# Mutations at the interface of a nanobody and a Prevotellaceae acyltransferase

Target, an acyltransferase from Prevotellaceae (possibly a single domain): MKNDTARLIIGFNGTIGQSNCQSILSISETGKLIISGLTTLAKGSRLIIDNGNVELGCNFFCNGDCFIRCTSSIKVGDNNMWGWNIMLNTSDGHYTFDSGAERPLEGTIVIGKHVWLTSNIIVAKNTEVASECVVAQGTLVTGKFSEEHCLIGGVPAKIIKRGYSWKA

Starting binder, a 120-residue nanobody: EVQLVESGGGLVQPGGSLRLSCTTSTSSFSLYSMGWYRQAPGKQRELVASISSEGITYYADSMKGRFTISRDNARNTVFLEMNNLTTEDTAVYYCNADRVSFDGVIEDYWGQGTQVTVSS

In silico complex, binder last:
């Protein structure tokens, strides 16, 4: 019911080779950060909520230089392990047009429970990564990966292996 | 370098059964996702079955109910039990091992393959 163990730690520790960027926590009047337990974004991480909600499940860990910018909705399940240099952004920042029609500026991101985002990963708007997945180094995640227990990789991302698992 | 050695292939009649084995050279076998792939002449290599380090299995649709993948971590071995074989199962069967390193790089290793031939 009440979560007395919820804790936010941002900007401390991390891994060797991190950037010199300062850590940032910026939440606008129309933004909200919702945490459910111990939540760690290590040194160099930037969490910017211009609008909408960022929801992080229990036992969230990002090992540094993660960039999370939200204008709509980012939802992350429990027991997520993120390495370093992980980018999430829900907005294109500028309008674009396809055959004269304005494309949606914003989209959402949903990441399930017990997901390992390894390193140097970009998660585009309008994406889903199902629970129990691993996203390999250097992946550009576009689209929806609704199948659990997958190894996901590539530019653009695809399922590399099915029936996959990982353990911290 | 992880070395994978397949065995158990051979000639079998339609309706028959075979058990393939793949033994690895690494003491870290329990960390690897293991898989069986096959390639018939003139065709692309295709997944048959995989088994994760924690025992989660996956089967290609055409193999469900006929093939069973299992692993024995104590013997560093993965198995493929193949039942109700047809001539369409004739191919070279390859063992695969992979894992994701701490920095997220996929380490991917293949055996040399074992021939399975189904003919009357």
């Amino acid at each position: 019911m009440k979560n007395d163990t919820a804790r936010l730690i941002i900007g401390f520790n991390g891994t060797i080779g991190q950037s010199n960027c300062q850590s940032i926590l910026s939440i606008s009047e129309t933004g909200k950060l919702i945490i459910s337990g111990l939540t760690t974004l290590a040194k160099g991480s930037r969490l910017i909520i211009d609008n909408g909600n960022v929801e992080l499940g229990c036992n969230f860990f990002c090992n540094g230089d993660c960039f999370i910018r939200c204008t709509s909705s980012i939802k992350v399940g429990d027991n997520n392990m993120w390495g370093w240099n992980i980018m999430l952004n829900t907005s294109d920042g500028h309008y674009t047009f396809d055959s004269g029609a304005e494309r949606p500026l914003e989209g959402t991101i949903v990441i399930g429970k017990h997901v390992w985002l390894t390193s140097n990963i970009i998660v585009a708007k309008n994406t889903e990564v199902a629970s129990e997945c691993v996203v390999a180094q250097g992946t550009l995640v576009t689209g929806k990966f609704s199948e659990e227990h997958c190894l996901i990789g590539g530019v653009p991302a695809k399922i590399i292996k099915r029936g996959y698992s990982w353990k911290a | 370098e992880v070395q994978l050695v397949e065995s158990g292939g051979g000639l079998v009649q339609p309706g028959g059964s075979l058990r393939l084995s793949c033994t690895t050279s690494t003491s870290s076998f329990s960390l690897y996702s293991m898989g069986w792939y096959r390639q018939a002449p003139g065709k692309q290599r295709e997944l048959v079955a995989s088994i994760s380090s924690e025992g989660i299995t996956y089967y290609a649709d055409s193999m469900k109910g006929r093939f069973t993948i299992s692993r024995d971590n104590a013997r560093n071995t993965v198995f493929l039990e193949m039942n109700n074989l047809t001539t369409e199962d004739t191919a070279v069967y390859y063992c695969n091992a992979d894992r994701v390193s701490f920095d997220g790089v996929i380490e991917d290793y293949w055996g040399q393959g074992t021939q399975v031939t189904v003919s009357s």

The site combines target strand residues Leu151, Lys161 and Arg162 with loop residues including Trp116, Gln137, Gly163, Tyr164 and Ser165. Numbering is sequential along each chain and follows no antibody scheme. All structures and binding outcomes here are computed rather than measured. Each mutant of the binder is compared with the baseline, the best design so far.

## Ile56 to Glu and Asp98 to Tyr

In the starting binder, Ile56 of CDR2 rests against target His149 and Gly163. Asp98 of CDR3 lies against target Lys161, forms a salt bridge with it and hydrogen-bonds to target Tyr164. The predicted effect of mutating both is much weaker binding. No reliable pose emerges. Losing either the nonpolar contact or the charge pair could be responsible.

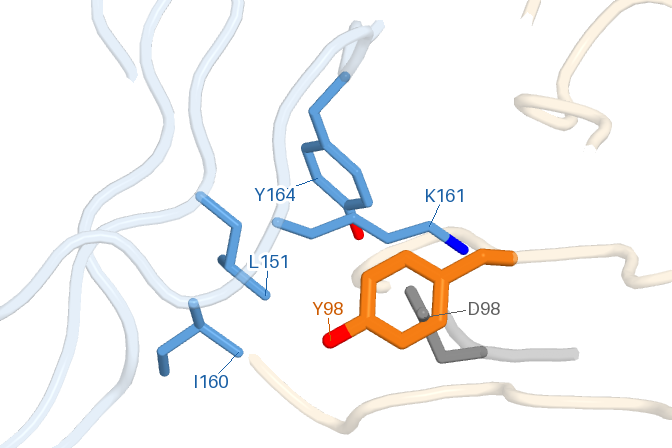
Binder Asp98 (gray) to Tyr (orange), with target Leu151, Ile160, Lys161 and Tyr164 in blue. Throughout, dashed lines are the polar contacts of just the one model drawn; the text goes by what most predictions agree on, which may be fewer bonds.

## Glu54 to Asp

Binder Glu54, in CDR2, leans on target Ser165. On evaluation, the Asp mutant is predicted to bind more weakly than the baseline. Its placement is uncertain, but since Asp keeps the charge and is one methylene shorter, reach may matter here.

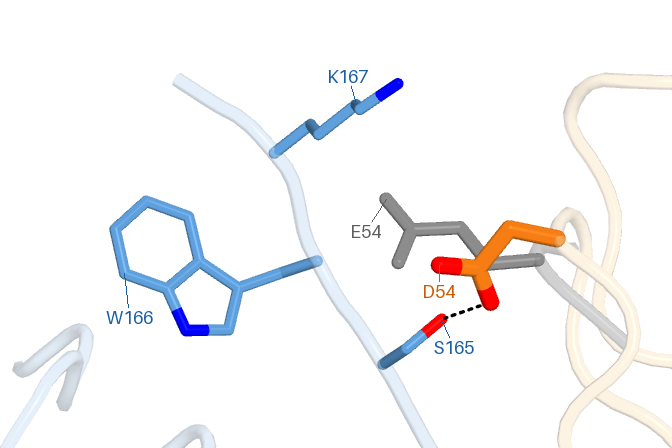
Binder Glu54 to Asp, beside target Ser165, Trp166 and Lys167.

## Ser50 to Trp and Arg99 to Ala

Binder Ser50 hydrogen-bonds to the backbone of target Arg162, while binder Arg99 only grazes target Tyr164. Versus the baseline, this double mutant is expected to be by far the weaker binder. The complex cannot be modelled confidently. Crowding by Trp is plausible, although this pair cannot assign the loss to either mutation.

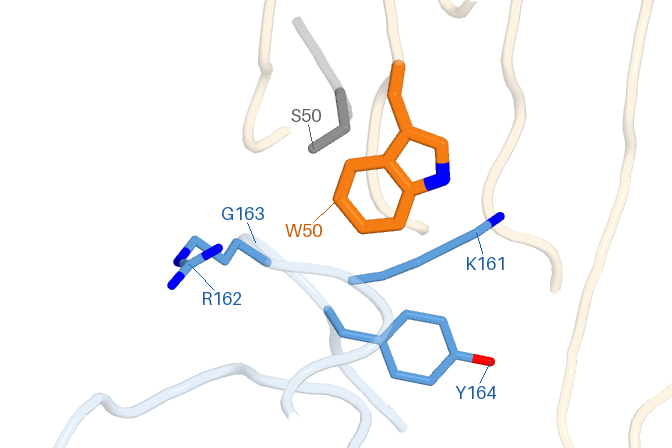
Binder Ser50 to Trp, with target Lys161 through Tyr164.

## Ser101 to Tyr

Binder Ser101, in CDR3, makes marginal contact with target Trp116. The computed effect of substituting Tyr is weaker binding. No dependable pose results, and so slight an original contact does not explain the loss.

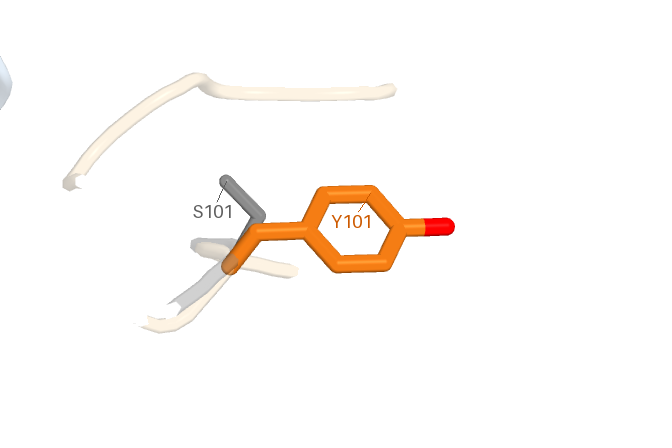
Binder Ser101 to Tyr, with no target residue near enough to draw.

## Ser52 to Arg and Tyr58 to Phe

Binder Ser52 sits against target Tyr164 and Ser165, hydrogen-bonding to the latter, and binder Tyr58 lies against target Arg162. Evaluated together, these CDR2 mutations give far weaker predicted binding than the baseline. The binding mode is unresolved. Arg may be too long for the space Ser occupies, though the missing Tyr hydroxyl could also contribute.

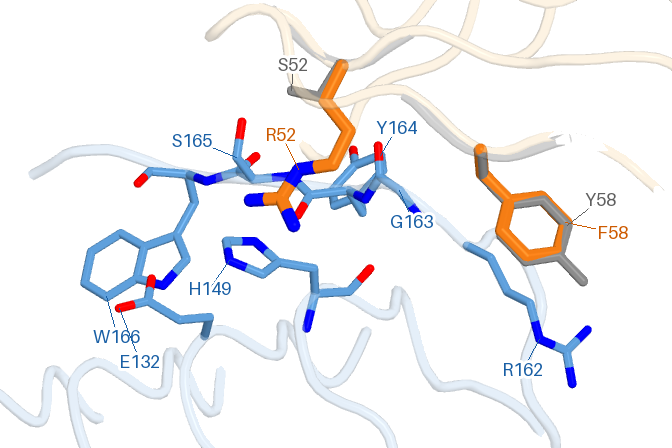
Binder Ser52 to Arg and Tyr58 to Phe, superimposed on the earlier pose near target His149, Arg162, Tyr164 and Ser165.

## Ser50 to Trp

Here binder Ser50, which bonds to the backbone of target Arg162, is mutated alone. Versus the baseline, the Trp mutant is predicted to be a much weaker binder. It again lacks a credible pose, so this mutation is damaging even with binder Arg99 intact. The indole probably cannot fit where a small hydroxyl meets the target's main chain.

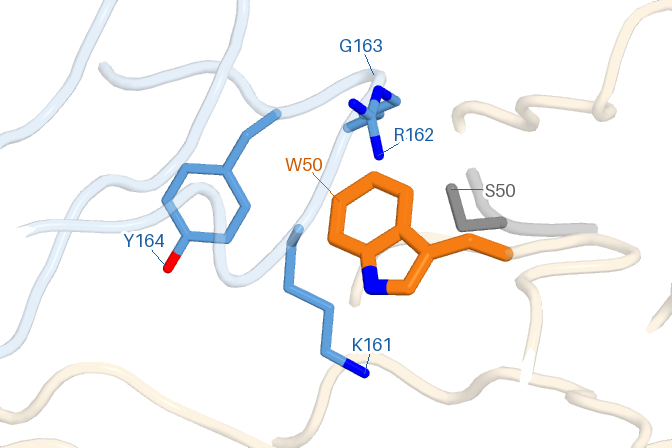
Binder Ser50 to Trp, beside target Lys161, Arg162, Gly163 and Tyr164.

## Ile56 to Glu and Phe102 to Leu

Binder Ile56 contacts target His149 and Gly163, whereas binder Phe102 merely brushes target Trp116. The expected effect of the pair is much weaker binding. The nanobody cannot be placed reliably. Both mutants containing Glu56 fare badly, suggesting that a carboxylate suits this contact poorly, but neither isolates it.

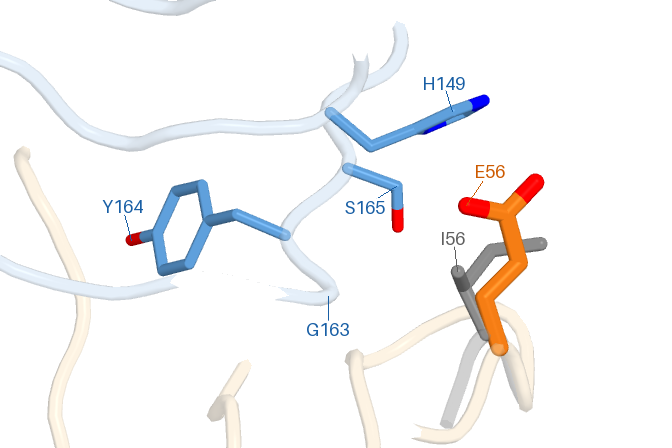
Binder Ile56 to Glu, overlaid on the earlier pose with target His149, Gly163, Tyr164 and Ser165.

## Asp98 to Glu

Binder Asp98 engages both Lys161 and Tyr164 of the target. When evaluated, the Glu mutant is predicted to bind less strongly than the baseline. The salt bridge survives, but the packing against Lys161 and the hydrogen bond to Tyr164 disappear, as does the bond from binder framework residue Tyr37 to Lys161. The extra methylene apparently disturbs a network that depends on geometry as well as charge.

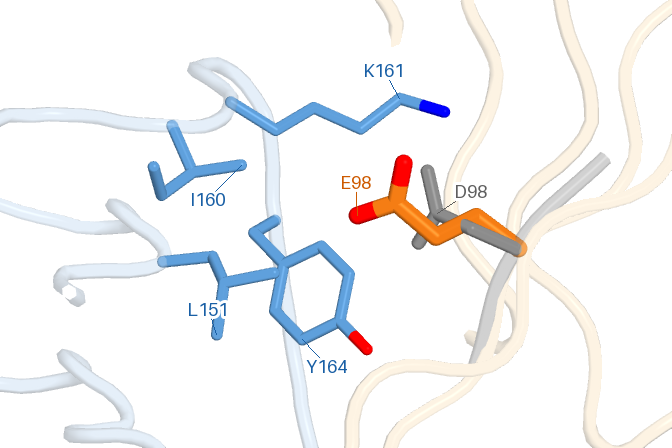
Binder Asp98 to Glu, with target Leu151, Ile160, Lys161 and Tyr164.

## Ser33 to Trp

Binder Ser33, in CDR1, rests on target Tyr164. Against the baseline, the Trp mutant is modelled as a far weaker binder. No trustworthy arrangement is found, perhaps because the large ring holds the two surfaces apart.

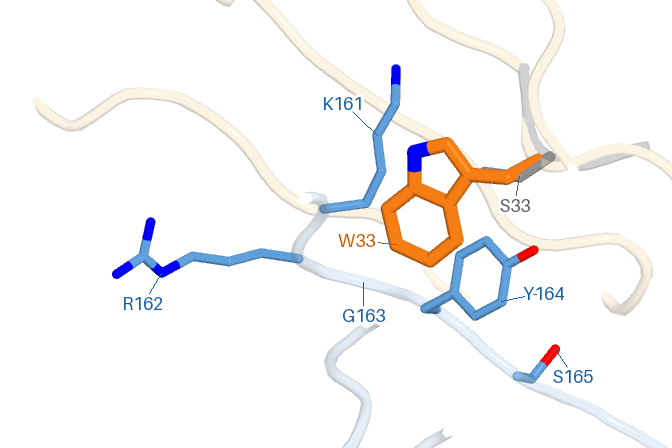
Binder Ser33 to Trp, laid onto the earlier pose beside target Lys161 through Ser165.

## Ser33 to Thr

The same binder serine, against target Tyr164, now becomes Thr. The predicted effect is stronger binding, and this mutant becomes the baseline. Thr33 keeps the Tyr164 contact. Elsewhere, binder Ser52 gains a backbone-to-backbone hydrogen bond with target Gly163, binder Asp98 settles against Tyr164, and binder Asp108 forms a salt bridge with target Lys161, while binder Ile56 loses touch with Gly163. An added methyl group, far smaller than an indole, may improve how the whole interface seats.

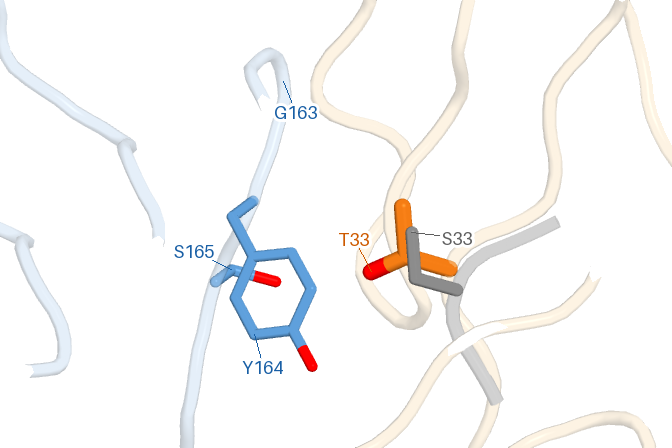
Binder Ser33 to Thr, with target Gly163, Tyr164 and Ser165.

## Ser52 to Lys

Binder Ser52 now engages target Gly163, Tyr164 and Ser165. Evaluation of the Lys mutant predicts much weaker binding than the baseline. Its pose is indeterminate. As with Arg earlier, a long cationic side chain seems ill suited to so close an approach.

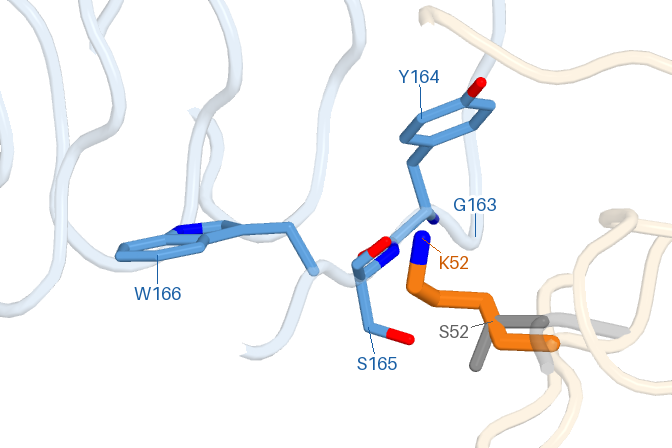
Binder Ser52 to Lys, superimposed on the earlier pose with target Gly163 through Trp166.

## Ser52 to Gly

This mutation removes the side chain of binder Ser52, a hydrogen-bond partner of target Ser165. Versus the baseline, the Gly mutant is expected to be the weaker binder. Gly52 only skims target Gly163 and Ser165, with neither hydrogen bond retained. Small size alone appears insufficient, and Ser probably succeeds by being both compact and polar.

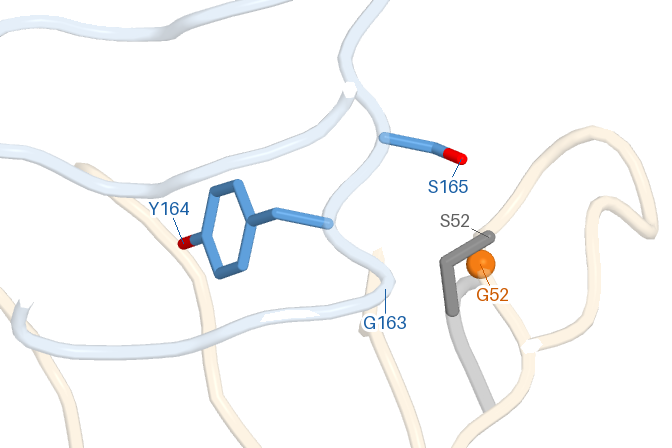
Binder Ser52 to Gly, beside target Gly163, Tyr164 and Ser165.

## Asn96 to Arg and Ser101 to Arg

In the binder's CDR3, Asn96 hydrogen-bonds to target Lys161 and Ser101 lightly touches target Trp116. The computed effect of the two arginines is much weaker binding. No convincing complex is obtained. Arg96 would replace a hydrogen-bond acceptor with a positive charge beside the lysine, a plausible penalty, but Arg101 may share responsibility.

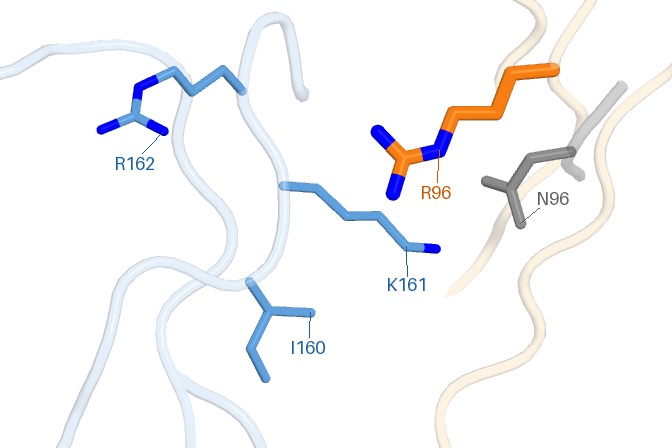
Binder Asn96 to Arg, with target Ile160, Lys161 and Arg162.

## Glu54 to Arg

This mutation reverses the charge of binder Glu54, which contacts target Ser165. Once evaluated, the mutant is predicted to bind far more weakly than the baseline. Its position is poorly defined. Repulsion from nearby target Lys167 is possible, and together with the Asp result this suggests that both charge and length matter.

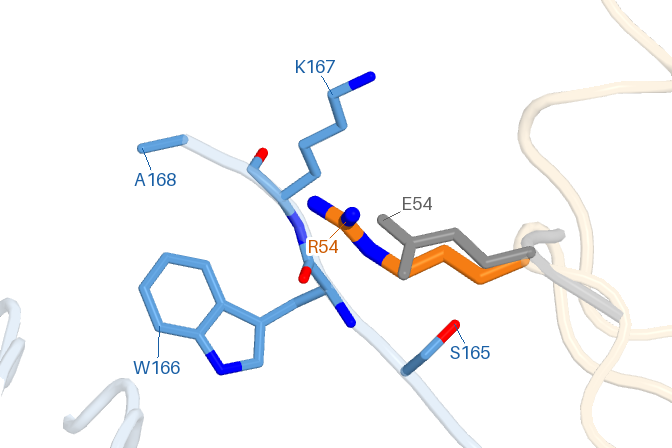
Binder Glu54 to Arg, overlaid on the earlier pose near target Ser165, Trp166, Lys167 and Ala168.

## Phe102 to Arg and Asp103 to Ser

Binder Phe102 grazes target Trp84 and Trp116, and binder Asp103 hydrogen-bonds through its backbone to target Ser119 and Gln137. Versus the baseline, the double mutant is predicted to be the stronger binder, and both mutations are carried forward. Arg102 makes only faint contact with Trp116, and Ser103 keeps the same backbone bonds, so the contacts do not explain the gain.

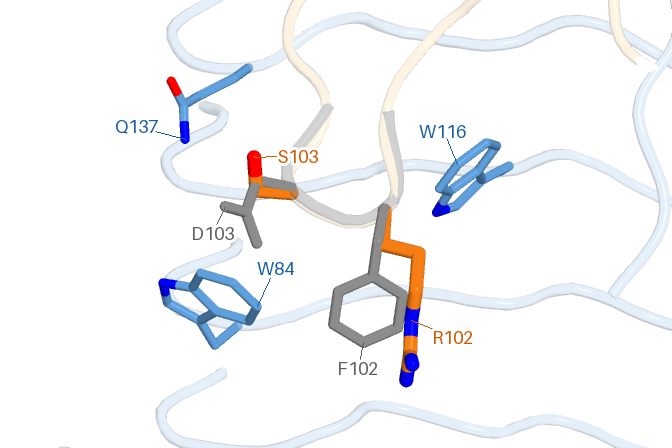
Binder Phe102 to Arg and Asp103 to Ser, with target Trp84, Trp116 and Gln137.

## Ser103 to Asp

Binder Ser103, whose backbone bonds to target Ser119 and Gln137, reverts to Asp. The expected effect is that binding stays about the same, and the baseline retains Ser. Both bonds persist, as is reasonable for main-chain interactions. Because Arg102 is still present, the preceding gain probably comes mainly from Phe102 to Arg.

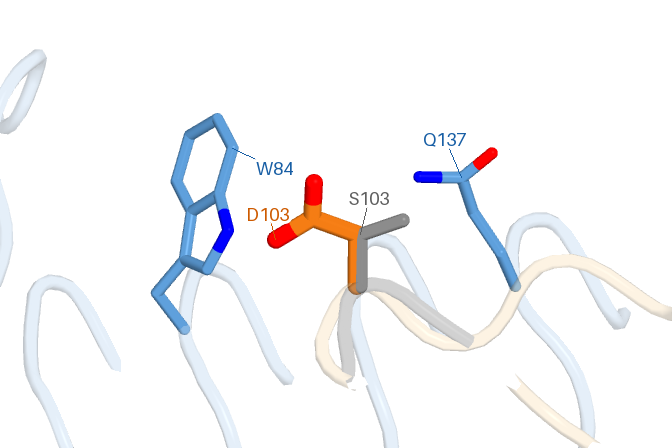
Binder Ser103 to Asp, beside target Trp84 and Gln137.

## Thr33 to Asn

Binder Thr33 lies against target Tyr164. On evaluation, the Asn mutant is predicted to bind more strongly than the baseline and replaces it. Asn33 preserves that contact and adds a hydrogen bond to the backbone of target Ser165, although binder Ser53 loses its own bond to Ser165. The amide seems to reach a partner that Ser and Thr cannot, without the bulk of Trp.

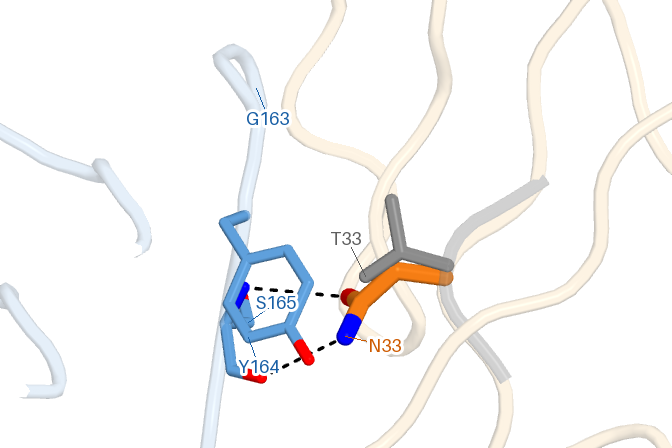
Binder Thr33 to Asn, with target Gly163, Tyr164 and Ser165.

## Ser33 to Asn, Phe102 to Arg and Asp103 to Ser combined

The best design carries these three mutations and is predicted, with a confidently modelled interface, to bind far more strongly than the starting nanobody.

Final sequence: EVQLVESGGGLVQPGGSLRLSCTTSTSSFSLYNMGWYRQAPGKQRELVASISSEGITYYADSMKGRFTISRDNARNTVFLEMNNLTTEDTAVYYCNADRVSRSGVIEDYWGQGTQVTVSS

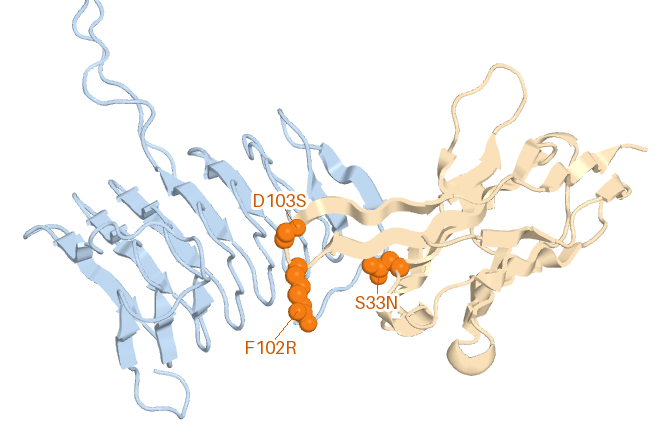
The whole final complex, with the target pale blue, the binder pale orange and side chains that differ from the start as orange spheres.

The predictions favor compact polar side chains facing target Arg162 through Ser165: Asn at binder position 33 and Ser at 50 and 52. Beside them, Glu is preferred at 54, while binder Ile56 and Tyr58, neither mutated alone, supply packing. Target Lys161 is met by hydrogen bonds from binder Tyr37 and Asn96 and a salt bridge from Asp108. Binder position 98 favors the short Asp, which in the final model touches Lys161 and bonds to target Tyr164 without its initial salt bridge.

The binder's nonpolar Val100 and Ile106, never varied, cover a patch including target Trp116, Val134, Ala136 and Leu151. Binder positions 103 and 104 bond through their backbones, with Ser or Asp serving about equally at 103, and Arg appears preferable to Phe at 102.

The predictions disfavor Trp at binder positions 33 and 50, a long basic residue or Gly at 52, shortening or charge reversal at 54, lengthening at 98, and Tyr at 101. Overall, they favor modest side chains that complete hydrogen bonds to this target without crowding its backbone.